Reading the interface of a minibinder for UPF0738 protein AZI98_06620

The starting design was a 78-residue minibinder that sat against the strands and neighbouring helices of its target, the Bacillaceae UPF0738 protein AZI98_06620. All structures and binding outcomes described here were computed, not measured.

Target sequence: MKKRIKVLAVSKTEGKLLLETEHVHDAGNLAAKGQMLVDSDQFSFIYILDNGEDFFYIDLSSDIWPHLKEAKNEELPVYAKVGEKEILLTQFHEELEFLLENIKGNANYGEEMEKMVESVFY

Starting binder sequence: DNGMSIVVKADEDYVEELAEAIKEALEENGLTNYSVEVDGDEVFVRDKEGYPLSLHALQVVEDVREELKELELKVILR

Predicted starting complex, target first:
Amino acid sequence: MKKRIKVLAVSKTEGKLLLETEHVHDAGNLAAKGQMLVDSDQFSFIYILDNGEDFFYIDLSSDIWPHLKEAKNEELPVYAKVGEKEILLTQFHEELEFLLENIKGNANYGEEMEKMVESVFY
Amino acid sequence: DNGMSIVVKADEDYVEELAEAIKEALEENGLTNYSVEVDGDEVFVRDKEGYPLSLHALQVVEDVREELKELELKVILR
Repeated sequence: MKKRIKVLAVSKTEGKLLLETEHVHDAGNLAAKGQMLVDSDQFSFIYILDNGEDFFYIDLSSDIWPHLKEAKNEELPVYAKVGEKEILLTQFHEELEFLLENIKGNANYGEEMEKMVESVFY
Repeated sequence: DNGMSIVVKADEDYVEELAEAIKEALEENGLTNYSVEVDGDEVFVRDKEGYPLSLHALQVVEDVREELKELELKVILR
């Protein structure tokens, strides 16, 4: 079973940012965990979903970061469409802000990750 | 709230051995910025400097849980 979920499209509509994701089997039980991690090897942020047994990872790759900056600046709620469900990604902006503040100027995440974060969000 | 921890719940009889296994797994994967601490029936994995957790660290801990699945360990982000 694949745990990493690609974002295929991003749209801004009806006062929200919508992340359209690839097909995921058993999506009906997924819930937002309100938590993000860093994947500095693939230059992405990871939003955690949980089905009660396993974590699933929405892959917020660097190519969509400009959309995330826009949503943060406009204070738009961020949703992920996973299967037939639209899931509100709770704590999205709070978690993103925490990651950005701690990656900026931090060599522990690698020079390129640091530069990419700075170029897009700062 | 001073940053997120990966928490693994285990039987108190095994918690110290679990902590050593997690510590070894993190070191084998080059993840040297993490602390592993035991409190009661829980093992806490934290960035030593309070920085955001990496996906790699979580996956290493999940791999230890899978290797020891007969112990029915529970991994929590807290």

The binder's second helix laid L55 and L58 on a largely hydrophobic patch formed by target L37, I46, F55 and Y57, with L77 of its fourth strand alongside. The backbones of binder L53 and L55 hydrogen-bonded to that of target V38, while binder P52, in a loop, reached the target helix carrying F98, L99 and N102. Each variant was made from, and compared with, the best design so far, called the baseline.

The first edit, Y51→R, replaced a loop tyrosine that rested on target N106. The variant was predicted to perform worse than the baseline. Arginine only grazed target N102, N106, N108 and Y109, and binder P52 lost its backbone hydrogen bond to Y109. The ring may have helped hold this loop in position.

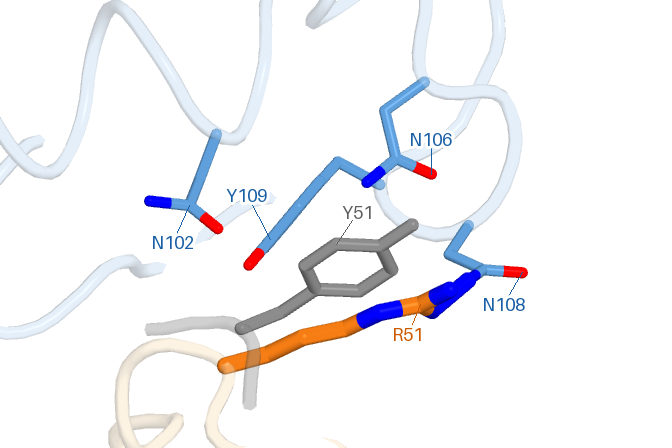
Y51→R near target N102, N106, N108 and Y109, with the old side chain gray, the new one orange and target residues blue. Each close-up shows one of several predicted models, with close polar atoms joined by dashes; some don't hold up in repeat predictions, and the text doesn't count them.

R78→I changed the binder's last residue, which just brushed target Q35. With this edit, the complex was expected to form far less readily, and the binder could not be placed reliably. So slight an original contact did not explain so large a loss.

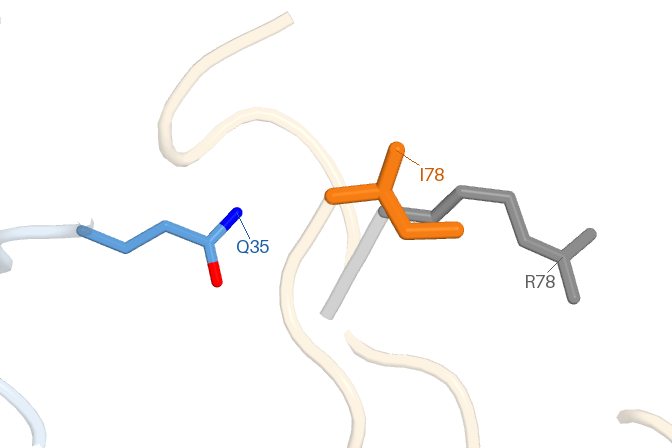
R78→I beside target Q35.

L55→D altered the helix leucine that lay against target L37, D39, I46 and Y57. The edit probably impaired binding severely, as the prediction gave no dependable arrangement of the complex. Aspartate would put a charge against hydrophobic side chains and close to the acidic target D39, both likely to be costly.

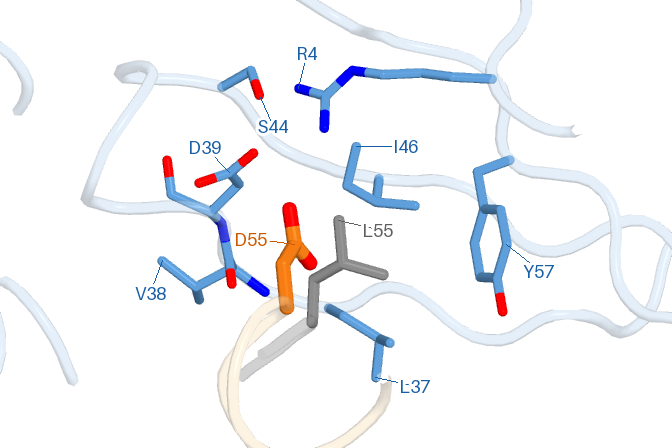
L55→D laid onto the earlier pose, among target L37, V38, D39, I46 and Y57.

M4→V shortened a loop residue that leaned on target Q35 and L37. Modelled binding persisted about unchanged, and the baseline kept methionine. Valine retained only a glancing contact with Q35, which suggested that the methionine's packing contributed little.

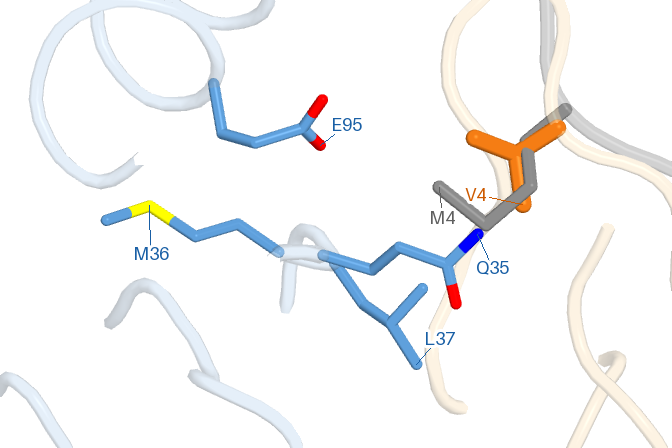
M4→V near target Q35, M36, L37 and E95.

L77→I reshaped a strand residue that touched target Q35, I48 and F55 and made a backbone hydrogen bond to Q35. Against the target, this variant was computed to do worse than the baseline. Isoleucine still met Q35 and F55 but lost I48 and the hydrogen bond. Branching closer to the backbone perhaps made it a poorer fit.

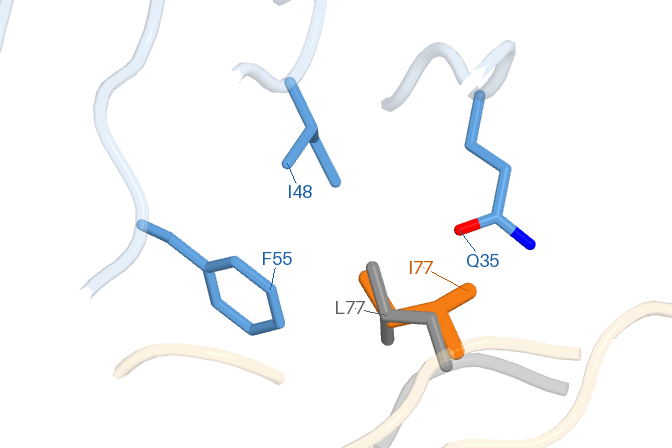
L77→I beside target Q35, I48 and F55.

L55→Q put a neutral, polar side chain in place of the leucine on target L37, D39, I46 and Y57. The complex was predicted to form much less readily, with no trustworthy placement of the binder. Since glutamine shared aspartate's fate, charge alone was an unlikely explanation. Burying either polar group means stripping away water, a cost that a hydrophobic patch does little to repay.

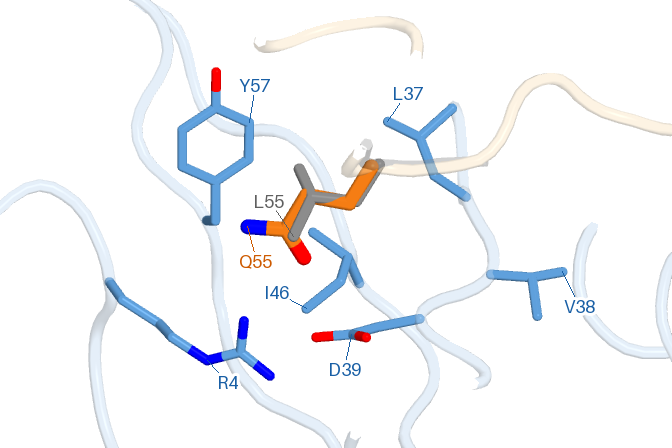
L55→Q laid onto the earlier pose, among target L37, V38, D39, I46 and Y57.

I76→D changed a fourth-strand residue that had no consistent contact with the target. The edit improved predicted binding, and the variant became the baseline. Aspartate formed a salt bridge with target K33, although it also came near the like-charged target D50. The attraction apparently outweighed the repulsion.

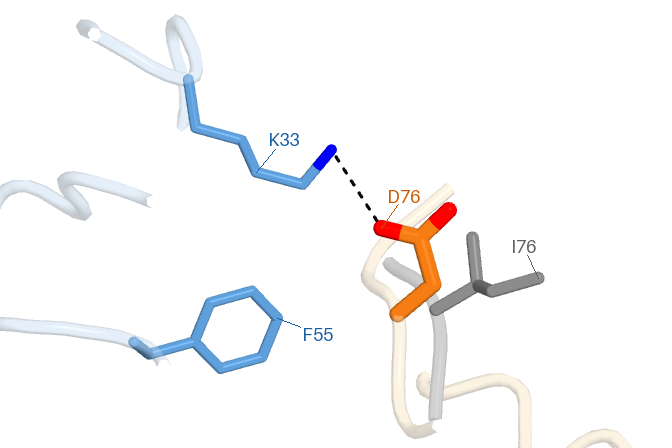
I76→D near target K33 and F55.

V75→T edited the adjacent binder residue, which made only light contact with target F55. Binding was expected to weaken sharply, and no reliable bound structure emerged. The contacts offered little explanation. Threonine resembles valine in shape but carries a hydroxyl, which might have disturbed the binder's own packing.

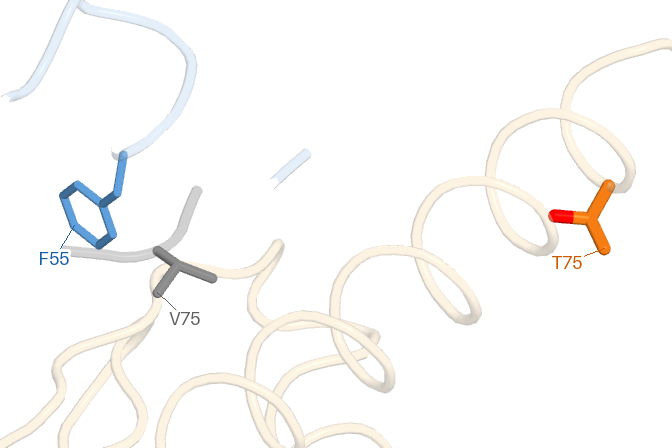
V75→T laid onto the earlier pose, beside target F55.

L58→F enlarged the helix residue resting on target L37, F55 and Y57. The variant performed on par with the baseline in the prediction and was not kept. Phenylalanine added target I48 to those contacts, and the binder shifted. The backbones of binder N2 and G3 gained hydrogen bonds to target Q35 and E95, respectively, binder M4 moved from target Q35 and L37 to F98, and binder D76 lost its salt bridge. Gains and losses seemed to cancel.

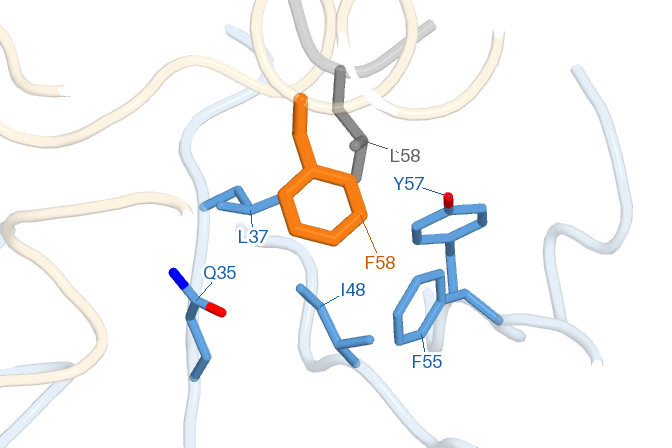
L58→F among target Q35, L37, I48, F55 and Y57.

L77→W placed the largest side chain where leucine now touched target I48 and F55. The modelled complex formed far less readily, and the binder's position became uncertain. Tryptophan was probably too bulky for a site where even isoleucine had fared poorly.

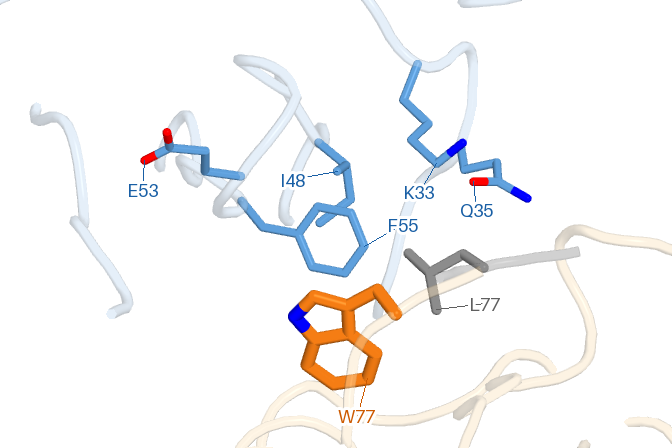
L77→W laid onto the earlier pose, near target K33, Q35, I48, E53 and F55.

P52→R replaced the loop proline that sat on target F98, L99 and N102, its backbone hydrogen-bonded to Y109. This edit was predicted to improve binding and joined D76 in the baseline. Arginine formed a salt bridge with target E95, hydrogen-bonded to the backbone of M36 and lay along L37, F98 and L99, while its own backbone bonded to N102 and Y109. A long hydrocarbon stem with a charged tip appeared to suit this mixed surface, enough to offset binder L53 losing its bond to target V38 and binder L77 leaving target I48.

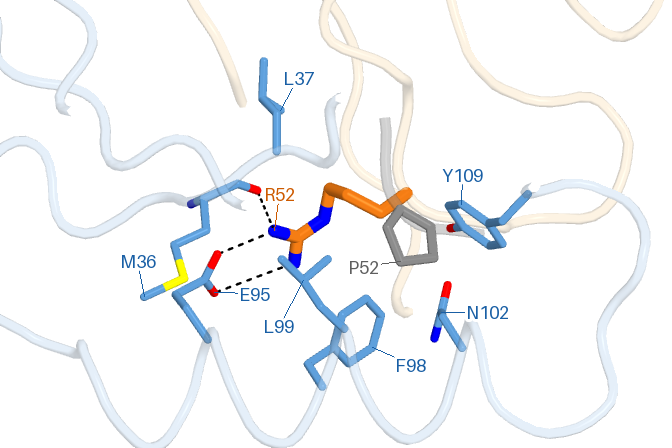
P52→R among target M36, L37, E95, F98, L99, N102 and Y109.

L77→I was made again on this baseline, where the leucine contacted target K33 and F55. The hold on the target was again expected to weaken. Isoleucine touched target Q35 and F55, as before. The same outcome in two backgrounds suggested that leucine's shape mattered as well as its hydrophobicity.

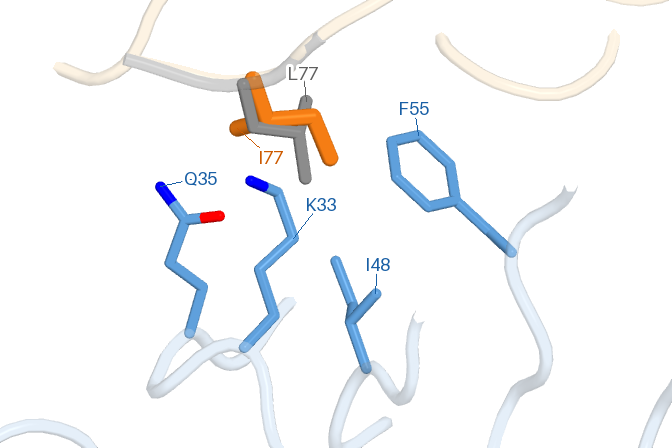
L77→I near target K33, Q35, I48 and F55.

L58→M substituted a flexible chain for the leucine on target L37, F55 and Y57. In the prediction, the variant fell below the baseline. Methionine kept those partners and binder E62 gained a hydrogen bond to target Y57, but binder L53 came off target L37. Methionine may have supported the surrounding packing less well.

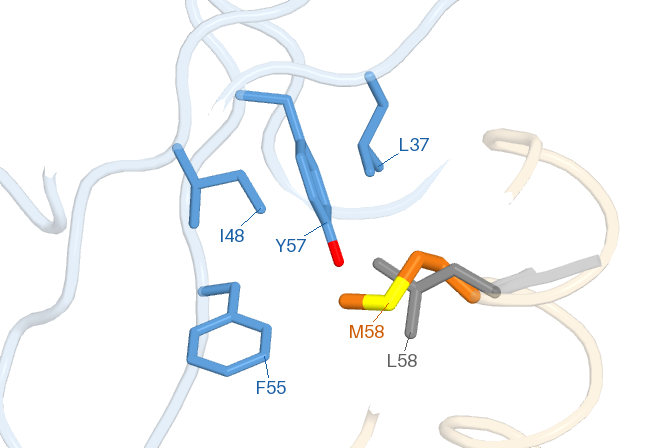
L58→M among target L37, I48, F55 and Y57.

R52→K preserved the charge of the arginine that engaged target M36, L37, E95, F98, L99, N102 and Y109. The complex was computed to form far less readily. Lysine kept the E95 salt bridge, the L99 contact and the backbone bond to N102, but lost the rest. Binder L53 also left target L37, though binder L77 regained target I48. Charge alone seemed insufficient, probably because lysine lacks arginine's broad, flat tip, which can pack and donate hydrogen bonds in several directions.

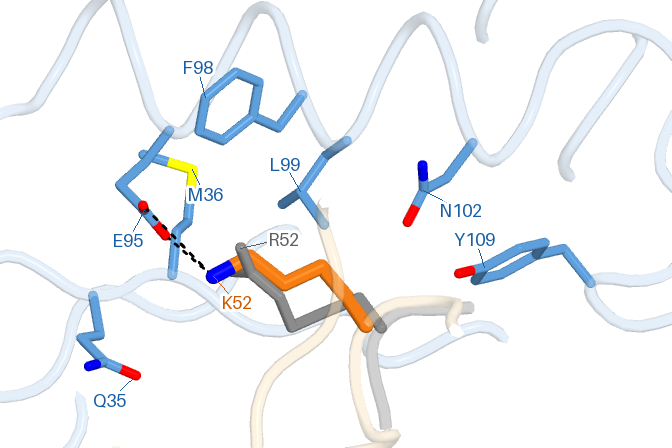
R52→K near target M36, E95, F98, L99, N102 and Y109.

L55→F introduced a ring where leucine now met target M1, D39, I46 and Y57. The edit improved modelled binding and was carried into the baseline. Phenylalanine held those contacts and the backbone bond to target V38 while also reaching L37, and binder L77 picked up target Q35. Unlike the polar replacements, a larger hydrophobic group likely filled this patch more completely.

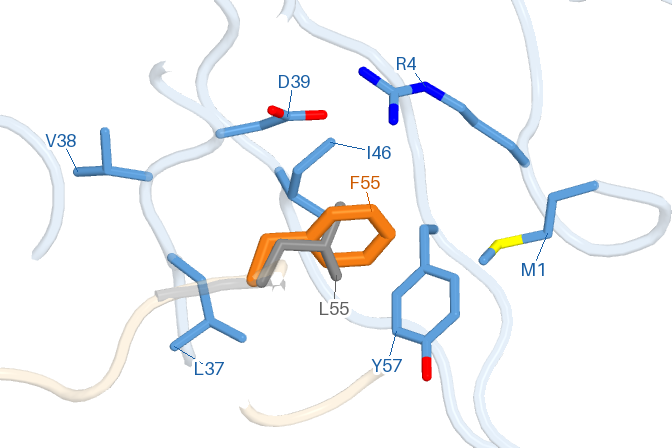
L55→F among target M1, L37, V38, D39, I46 and Y57.

N2→I changed a loop residue near the binder's amino terminus that lay against target F98. Binding was predicted to stay about the same, so asparagine remained. Isoleucine made no lasting contact with the target, suggesting that this position, like binder position 4, was peripheral.

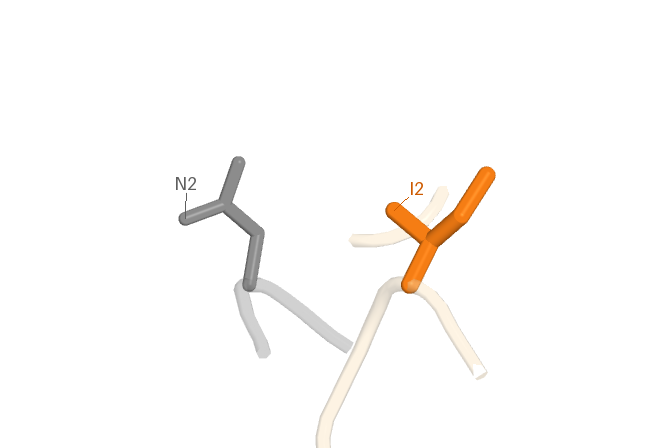
N2→I with the old binder laid onto the new pose and no target residue close enough to draw.

L58→F was repeated on the baseline now carrying R52 and F55, with the leucine still on target L37, F55 and Y57. This variant was predicted to perform far worse than the baseline. The ring kept the same partners, but binder R65 lost its hydrogen bond to the backbone of target E53, binder L77 left target F55, and binder D76 moved away from target D50. With a phenylalanine already one helical turn away, there may have been too little room for another, although this variant did not separate that effect from the influence of R52.

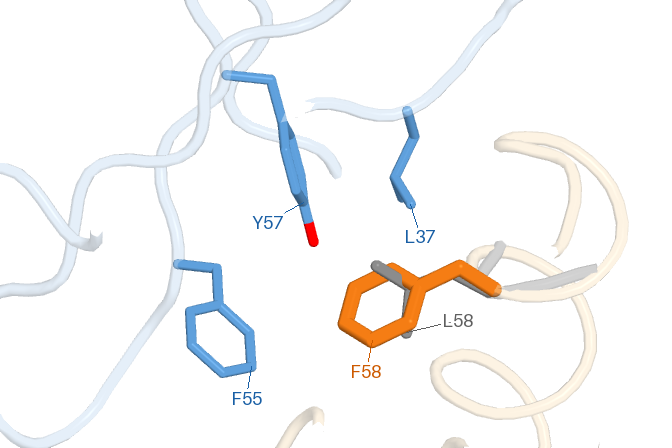
L58→F beside target L37, F55 and Y57.

The best design overall carried I76→D + P52→R + L55→F. It ranked far above the start in predicted binding, and its interface was modelled with confidence.

Final binder sequence: DNGMSIVVKADEDYVEELAEAIKEALEENGLTNYSVEVDGDEVFVRDKEGYRLSFHALQVVEDVREELKELELKVDLR

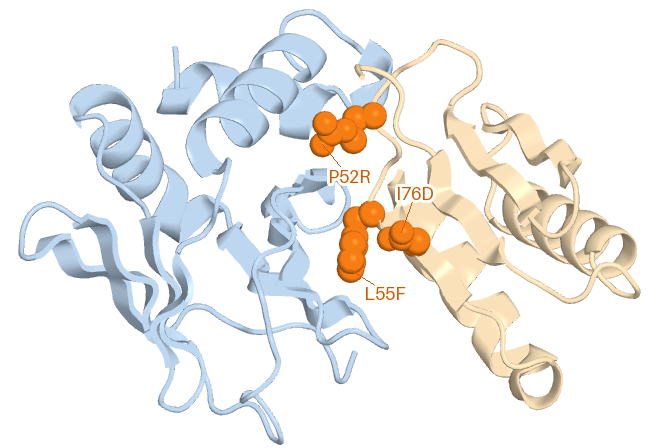
The whole final complex, with the target pale blue, the binder pale orange and the side chains that differ from the start as orange spheres.

For this target, the predictions favored a hydrophobic centre with carefully matched shapes. Binder position 55 did best with phenylalanine over target L37, I46 and Y57, its backbone bonded to target V38. Leucine suited binder positions 58 and 77, both against target F55. Around that centre, the predictions favored arginine at binder position 52, bridging target E95, the M36 backbone and nearby hydrophobic side chains, and aspartate at position 76, opposite target K33. Binder positions 2 and 4 each tolerated the edit tried.

The choices to avoid in the binder, by the same predictions, were polar residues at 55, lysine at 52, isoleucine or tryptophan at 77, methionine at 58, and phenylalanine at both 55 and 58. Binder Y51, V75 and R78 were also better retained than replaced as tried, even though they touched little of the target.